# Reworking a minibinder against a streptococcal acetyltransferase

The target was [ribosomal protein bS18]-alanine N-acetyltransferase from Streptococcus.

Target sequence: MTTSNGSRLTAELVFDILNQVYETSPWSMAQIEADMAREDTIYYGVADKDWVGFLALQELAGELEITQIAVLPAHQGQGHASRLMQFLDDRIEPIFLEVRASNAPAIALYQKHKFQKVGCRRAYYHNPIEDALLMMREGRKENE

Starting minibinder: MTVAELLEEFAEEYSKISVDNEEERKKAEEKYKQKLKENFGIEDGEAQFLVFLVKKAVYYAKGLLPPPRNL

Predicted structure:
Amino acid sequence: MTTSNGSRLTAELVFDILNQVYETSPWSMAQIEADMAREDTIYYGVADKDWVGFLALQELAGELEITQIAVLPAHQGQGHASRLMQFLDDRIEPIFLEVRASNAPAIALYQKHKFQKVGCRRAYYHNPIEDALLMMREGRKENE
Amino acid sequence: MTVAELLEEFAEEYSKISVDNEEERKKAEEKYKQKLKENFGIEDGEAQFLVFLVKKAVYYAKGLLPPPRNL
């Protein structure tokens, strides 16, 4: 994935975005590099001149998981997260994710893009302790 | 039998199925999804997510996925 001027989305850029979105990136630079290098992961980017957001996808045995989605704080509220979610429109596999129960903006975004709440894992997250909502977008048949 | 014991049974069965054998993978996935629903009254979407979580754990144990790092 490249910008219009030929830049590629790199692990360094993903790390920089995460450090701006969170006080401390949830993944180290080494973890991001390793994840991006896997044959069974896909990283989508969105740009406004430069990269401003990304979505990370893990493939697993005919199903998908969204592992991360983030947009730079200065670029939020401008439709970039929806543009990232639209990359999934071409996928037919069921897609799963886990999200903090208090993250109302993310939950609303996922519901707009056909994800449904399907369960809950009590005290799944730490620092602070919080429940996870389990959300899923149903799969479809090819040519539907 | 508990939900946990059923999921352990699924994990053991699923771990023996080749990654490339899509037909046998899907049979086991559907079998255990239905067992979760029938034996414990678990809703369809949640049962499907539980099956997915066991698949992740099996593939992590086989060295086919990195350790989970979700926060």

All structures and binding outcomes described here were computed, not measured.

## Round 1: R25W+F49W+L53W

With R25W+F49W+L53W, the predicted verdict for binding was severe impairment. In the starting design, R25 had hydrogen-bonded to target A61's backbone, F49 had nestled among target F96, L97, V118, L134 and M135, and L53 had grazed target E98 and R121. The variant could not be placed reliably, perhaps because the tryptophans crowded the interface. The starting design remained the incumbent.

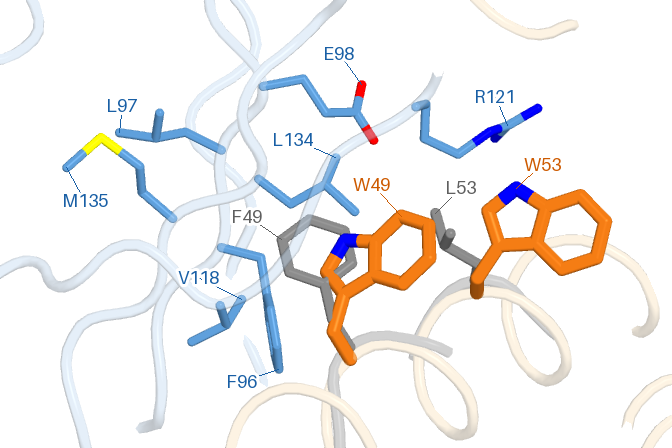
F49W and L53W near target F96, R121 and L134, with old side chains gray, new ones orange and target residues blue. Here and below, any dashes link polar atoms that lie close in one sampled model; the text follows the consensus of the predictions, so the two can differ.

## Round 2: A28V+E46Y+L71H

Predicted binding after A28V+E46Y+L71H was stronger, and this variant became the incumbent. Where E46 had skimmed the surface, Y46 rested on target G119 and L134, plausibly a better match for that nonpolar patch. Position 71 exchanged packing against target P26 for a backbone hydrogen bond to target H126. Position 28 made no lasting contact either way, and no single substitution could be credited.

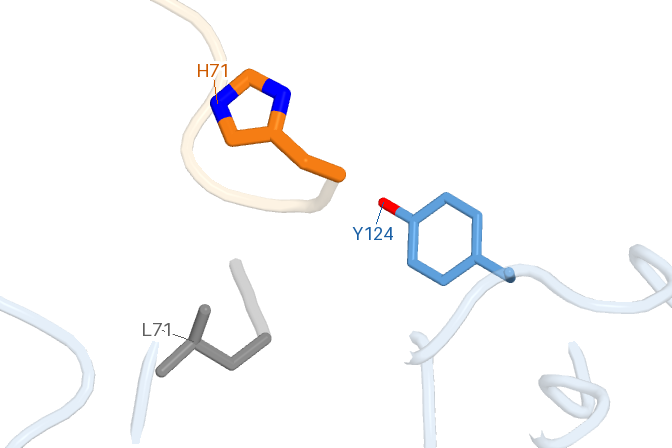
L71H beside target Y124, with the old binder overlaid on the new pose.

## Round 3: L65I

Modelled affinity after L65I stood about level with the incumbent's, so leucine stayed. Both side chains leaned on target Q58 and L60, suggesting that this loop position tolerated either branching pattern.

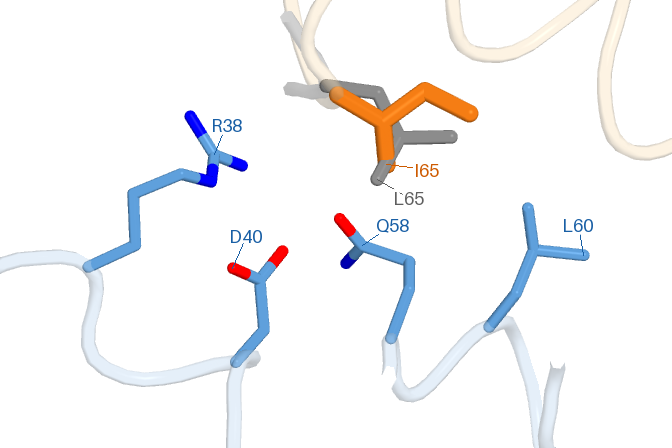
L65I near target R38, Q58 and L60.

## Round 4: F49W

Against the target, the F49W variant was predicted to perform far worse than the incumbent. On helix 3, tryptophan still met target F96, V118 and L134, but traded target L97 and E98 for R121. Binder Y46 also lost its hold on target L134. The larger ring probably fitted this mostly hydrophobic patch poorly and disturbed its neighbour.

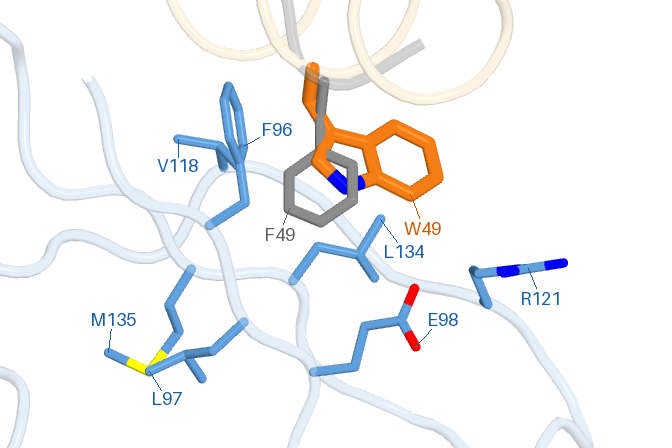
F49W among target F96, L97, V118, R121 and L134.

## Round 5: Y46M

For Y46M, the computed verdict was essentially no change in binding. Tyrosine had covered target G119 and L134, while methionine covered V118 and L134. A sizeable hydrophobic side chain seemed sufficient, with or without a ring. The incumbent kept Y46.

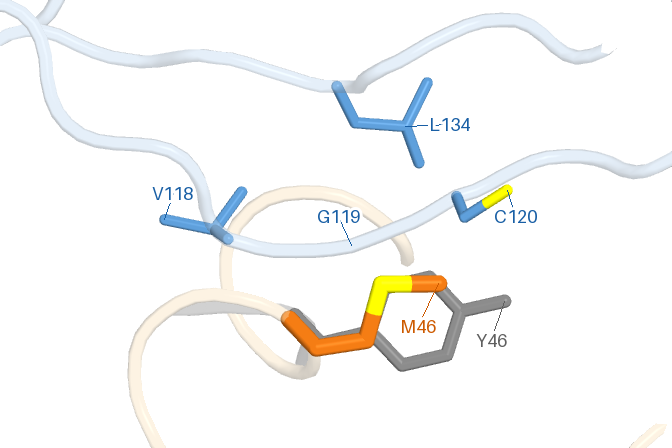
Y46M beside target V118, G119 and L134.

## Round 6: Y46N+R69L+N70I

Binding after Y46N+R69L+N70I was predicted to be weaker. N46 touched target V118 instead of G119 and L134. L69 preserved arginine's packing against target W27, and I70 reached target Y124 and Y125, where asparagine had made no stable contact. That added packing apparently failed to offset the loss of tyrosine, arginine or both.

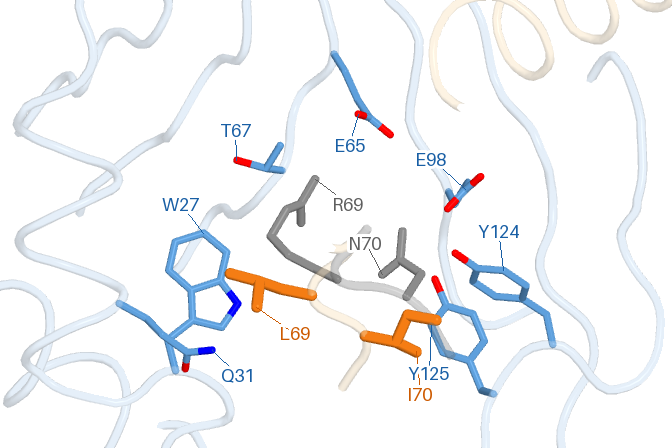
R69L and N70I near target W27, Y124 and Y125.

## Round 7: F49K+K56R+R69L

Expected affinity after F49K+K56R+R69L fell far below the incumbent's, and no trustworthy binding arrangement emerged. F49 had occupied the patch around target F96, K56 had formed a salt bridge with target E65, and R69 had lain against target W27. Putting lysine's charge on a hydrophobic surface was a likely cost, though the other substitutions may have contributed.

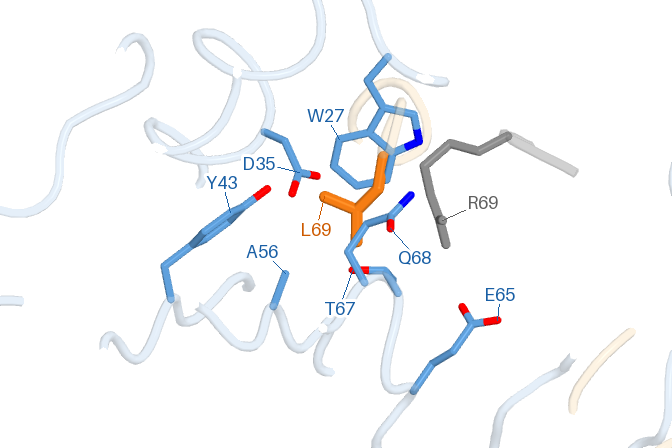
R69L near target W27 and D35, with the variant overlaid on the earlier design's pose.

## Round 8: L53F+K55R+Y59W

The L53F+K55R+Y59W variant performed far worse than the incumbent in the prediction. L53 had sat at the interface's edge, K55 had bonded to target E63 and the A61 backbone, and Y59 had covered target L60 and A61. Every replacement was bulkier, so crowding was plausible, but the variant's placement was too uncertain to tell.

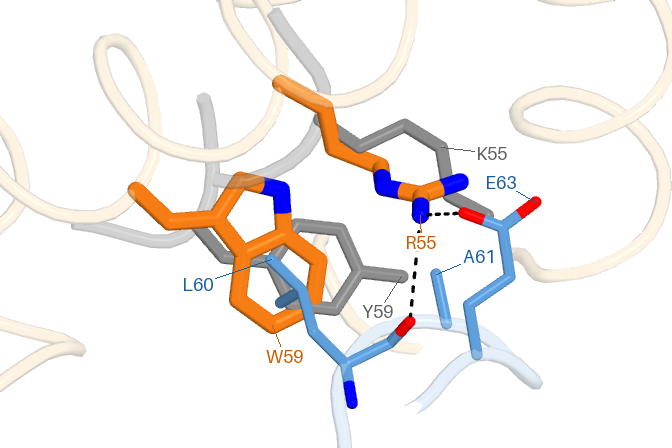
K55R and Y59W beside target L60, A61 and E63.

## Round 9: Q48Y+L65N+R69Y

Introducing Q48Y+L65N+R69Y brought a predicted verdict of greatly impaired binding. Previously, Q48 had contacted target F96 and M136, L65 target Q58 and L60, and R69 target W27. Polar asparagine may have been a poor partner for target L60, but without a dependable model of the complex, the cause stayed open.

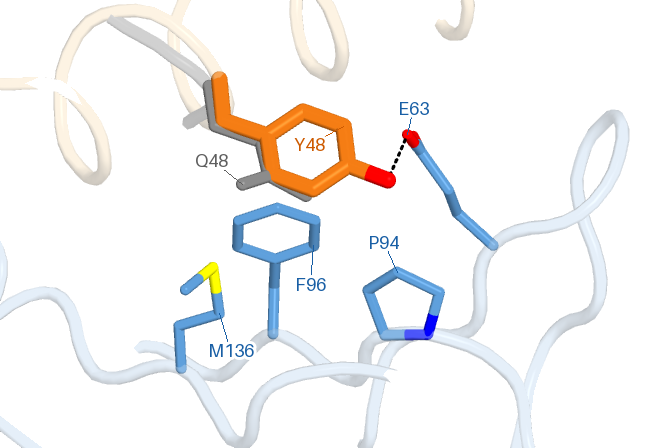
Q48Y near target E63, F96 and M136.

## Round 10: K55V+K56M+N70L

Computed binding after K55V+K56M+N70L was much weaker, and the binder found no convincing position. N70 had lacked a regular partner, but K55 and K56 had formed salt bridges with target E63 and E65, respectively. Uncharged replacements could not make those pairs, which probably contributed to the drop.

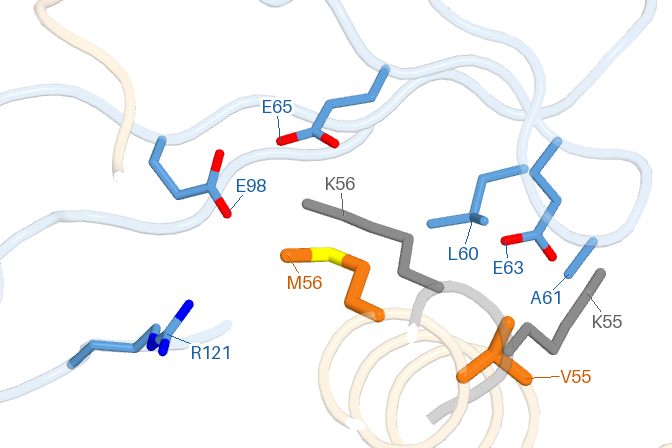
K55V and K56M near target L60, E63 and E65.

## Round 11: K56Q

Predicted affinity after K56Q stood far below the incumbent's. Glutamine still lay against target L60, but the salt bridge with target E65 became a hydrogen bond, and binder Y59 lost contact with target A61. This lone substitution suggested that a neutral hydrogen bond was no replacement for lysine's positive charge.

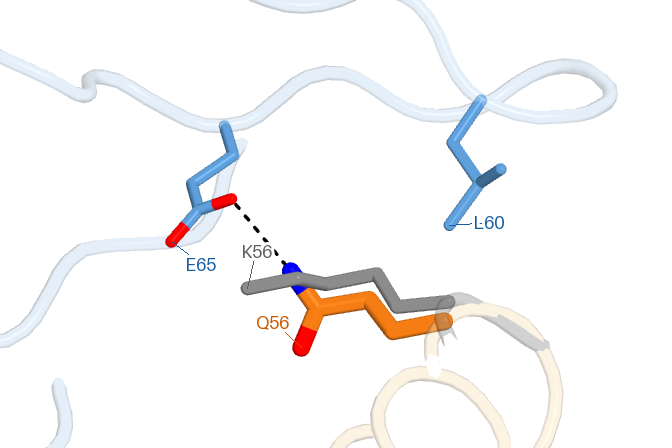
K56Q beside target L60 and E65.

## Round 12: L53Y+K56Q+Y59I

Against the target, L53Y+K56Q+Y59I was expected to fare far worse than the incumbent. Y53 gained a hydrogen bond to target E98, but Q56 again gave up the salt bridge with target E65, and I59 kept target L60 while losing A61. The binder shifted, separating its L64 from target R38 and its L65 from target Q58 and L60. K56Q alone had already caused a large drop, leaving the others' share unclear.

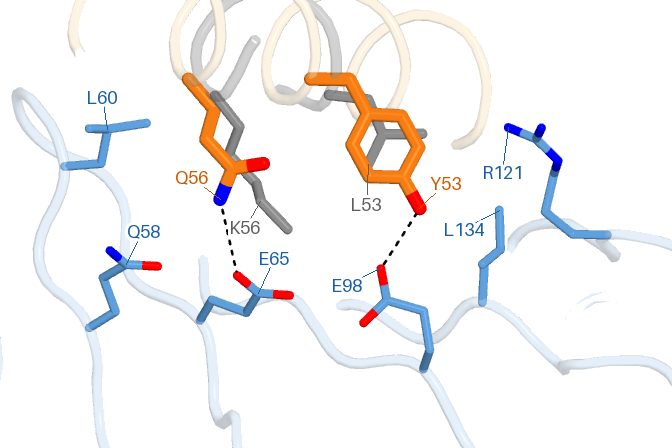
K56Q and L53Y near target L60, E65 and E98.

## Round 13: Y60R

With Y60R, the modelled verdict for binding was improvement, and R60 joined the incumbent. Neither tyrosine nor arginine at this helix 3 position touched the target consistently, so the contacts did not explain the gain.

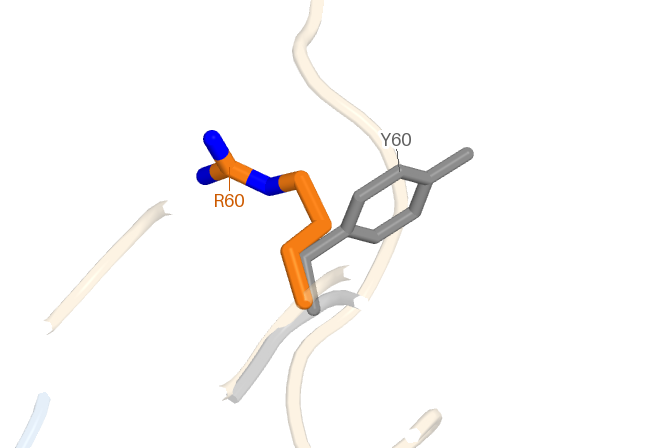
Y60R, with no target residue close enough to draw.

## Round 14: R25E+Y46T+L64K

Binding after R25E+Y46T+L64K was computed to be weaker. E25 lost arginine's hydrogen bond to target A61, while K64 preserved the backbone bond to target R38. T46 hydrogen-bonded to target V118's backbone in place of tyrosine's broad packing, and binder F49 slipped off target L97. Poorer hydrophobic coverage was one possible cause, as in round 6.

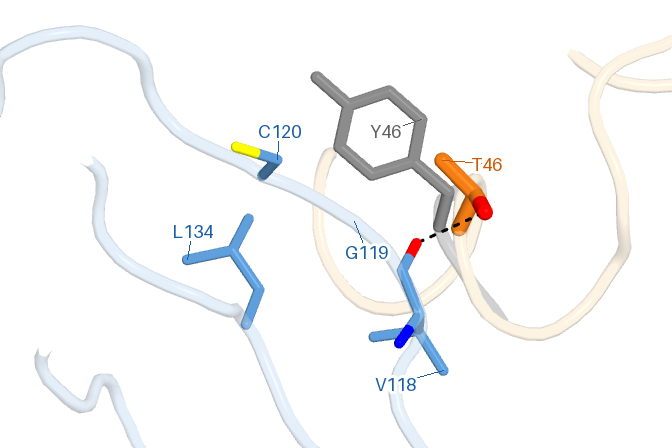
Y46T beside target V118, G119 and L134.

## Round 15: E24G

Expected affinity after E24G was roughly level with the incumbent's, and the variant was set aside. Consistent with that result, neither residue at this helix 2 position engaged the target steadily.

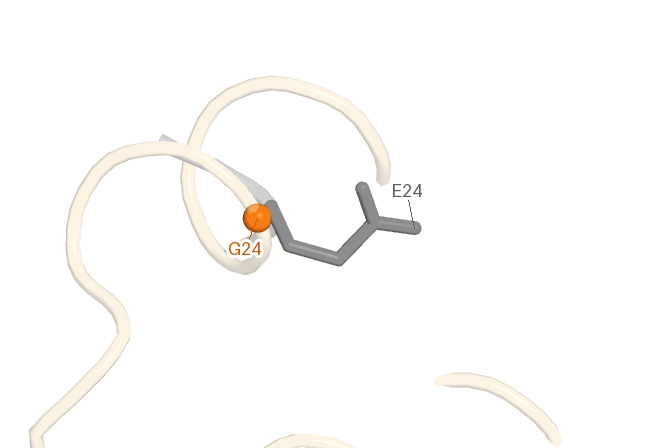
E24G, with no target residue within drawing range.

## Round 16: F52I+L53Y+R69E

The F52I+L53Y+R69E variant was predicted to perform far worse than the incumbent. I52 retained target E63 and F96 but lost L60 and E65. R69 had by now paired with target D35 as well as touching W27, whereas E69 met only target Q31. Y53 gained a hydrogen bond to target R121, and nearby contacts rearranged, bringing binder E29 close to the similarly charged target E63. Lost packing and poorer charge matching probably outweighed the gains.

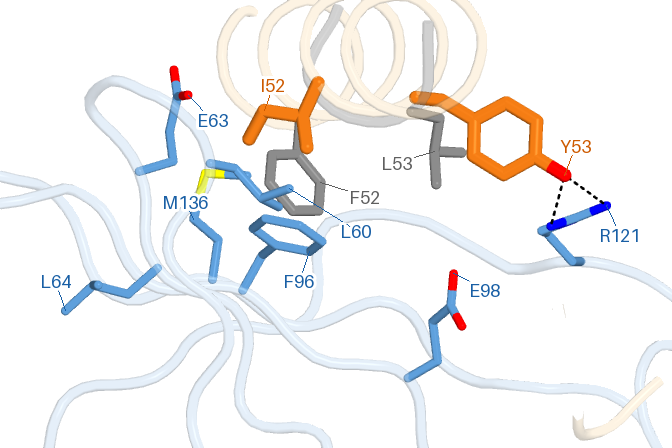
F52I and L53Y among target L60, E63, F96 and R121.

## Round 17: L53I

For L53I, the predicted verdict was impaired binding. Leucine had only brushed target E98 and R121, while isoleucine settled against R121, so the contacts offered no clear explanation. Isoleucine branches next to the backbone, which may have suited the helix less well.

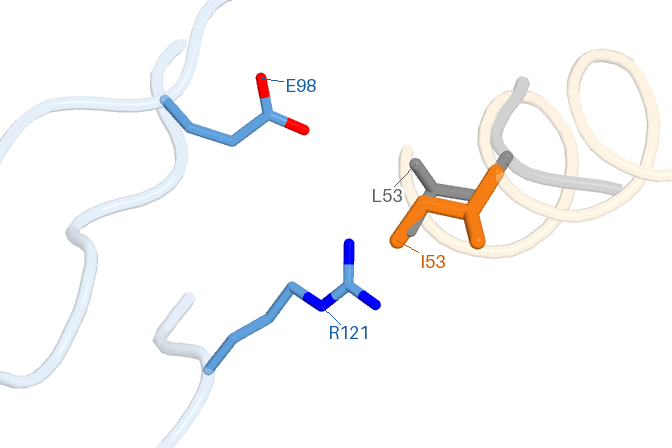
L53I beside target E98 and R121.

## Round 18: D20A+E24G+D44S

Modelled binding after D20A+E24G+D44S was stronger, and all three entered the incumbent. None of these positions held a stable target contact before or after, but binder Q48 gained a hydrogen bond to target E138. Removing negative charge may have eased the approach to an acidic site, although E24G alone had made little difference.

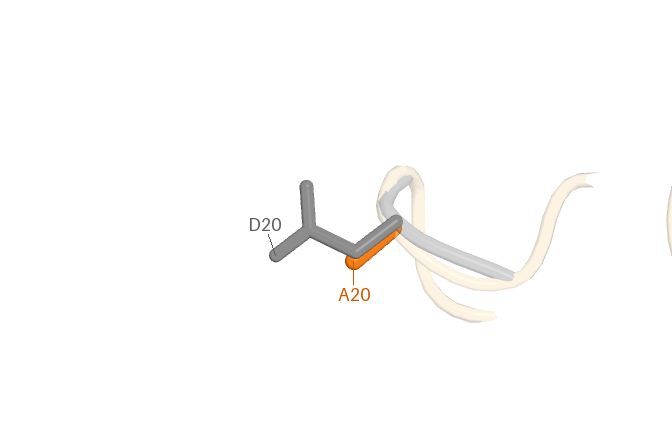
D20A, with no target residue near enough to show.

## Round 19: P66D+R69Y+H71W

Computed affinity after P66D+R69Y+H71W stood far below the incumbent's. Where proline had grazed target R38, D66 formed a salt bridge, but it also approached negatively charged target D35. Y69 kept target W27 and lost the D35 salt bridge. W71 lay against target Y22, P26 and Y125, giving up histidine's hydrogen bonds to target Y124 and H126. Binder Q48 also lost target E138. Together, these polar losses probably exceeded the gains.

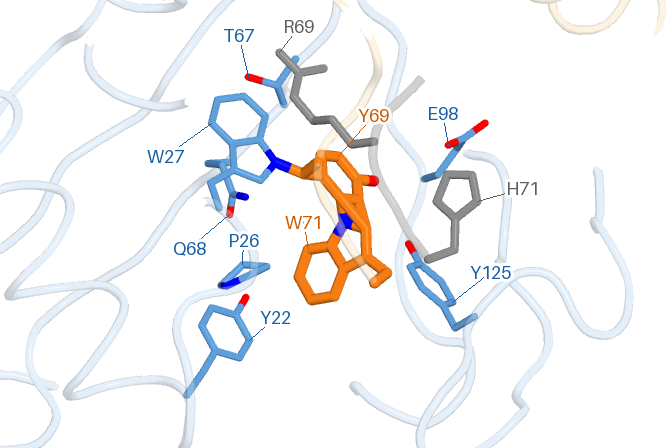
H71W and R69Y near target Y22, P26, W27 and Y125.

## The best design: D20A+E24G+A28V+D44S+E46Y+Y60R+L71H

The round 18 design, which also carried the substitutions from rounds 2 and 13, was predicted to bind far better than the start, with a confidently modelled interface.

Final sequence: MTVAELLEEFAEEYSKISVANEEGRKKVEEKYKQKLKENFGIESGYAQFLVFLVKKAVYRAKGLLPPPRNH

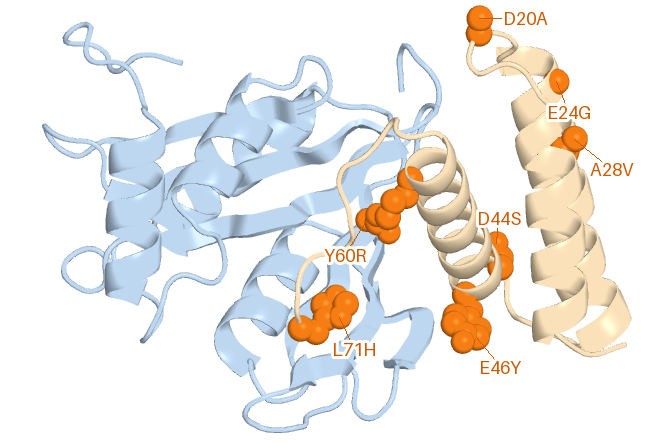
The final complex, with the target pale blue, the binder pale orange and side chains that differ from the start as orange spheres.

## What the predictions favored

Binder helix 3 carried the interface. The predictions favored phenylalanine at 49 on the patch around target F96, tyrosine or methionine at 46 against target L134, and lysine at 56 opposite target E65. Binder Q48, F52, K55 and Y59 completed this face, with K55 pairing with target E63, though these were only changed in combinations.

In the binder's tail, leucine or isoleucine suited position 65. The best design also used R69 against target W27 and D35, and H71 for hydrogen bonds to target Y124 and H126. Away from direct contact, R60 and the joint removal of acidic side chains were favored, possibly through overall charge.

The predictions argued against tryptophan at 49, a neutral residue at 56 and isoleucine at 53. Every combination with an aromatic residue at 53 also fared poorly, and new contacts did not appear to compensate for broken salt bridges.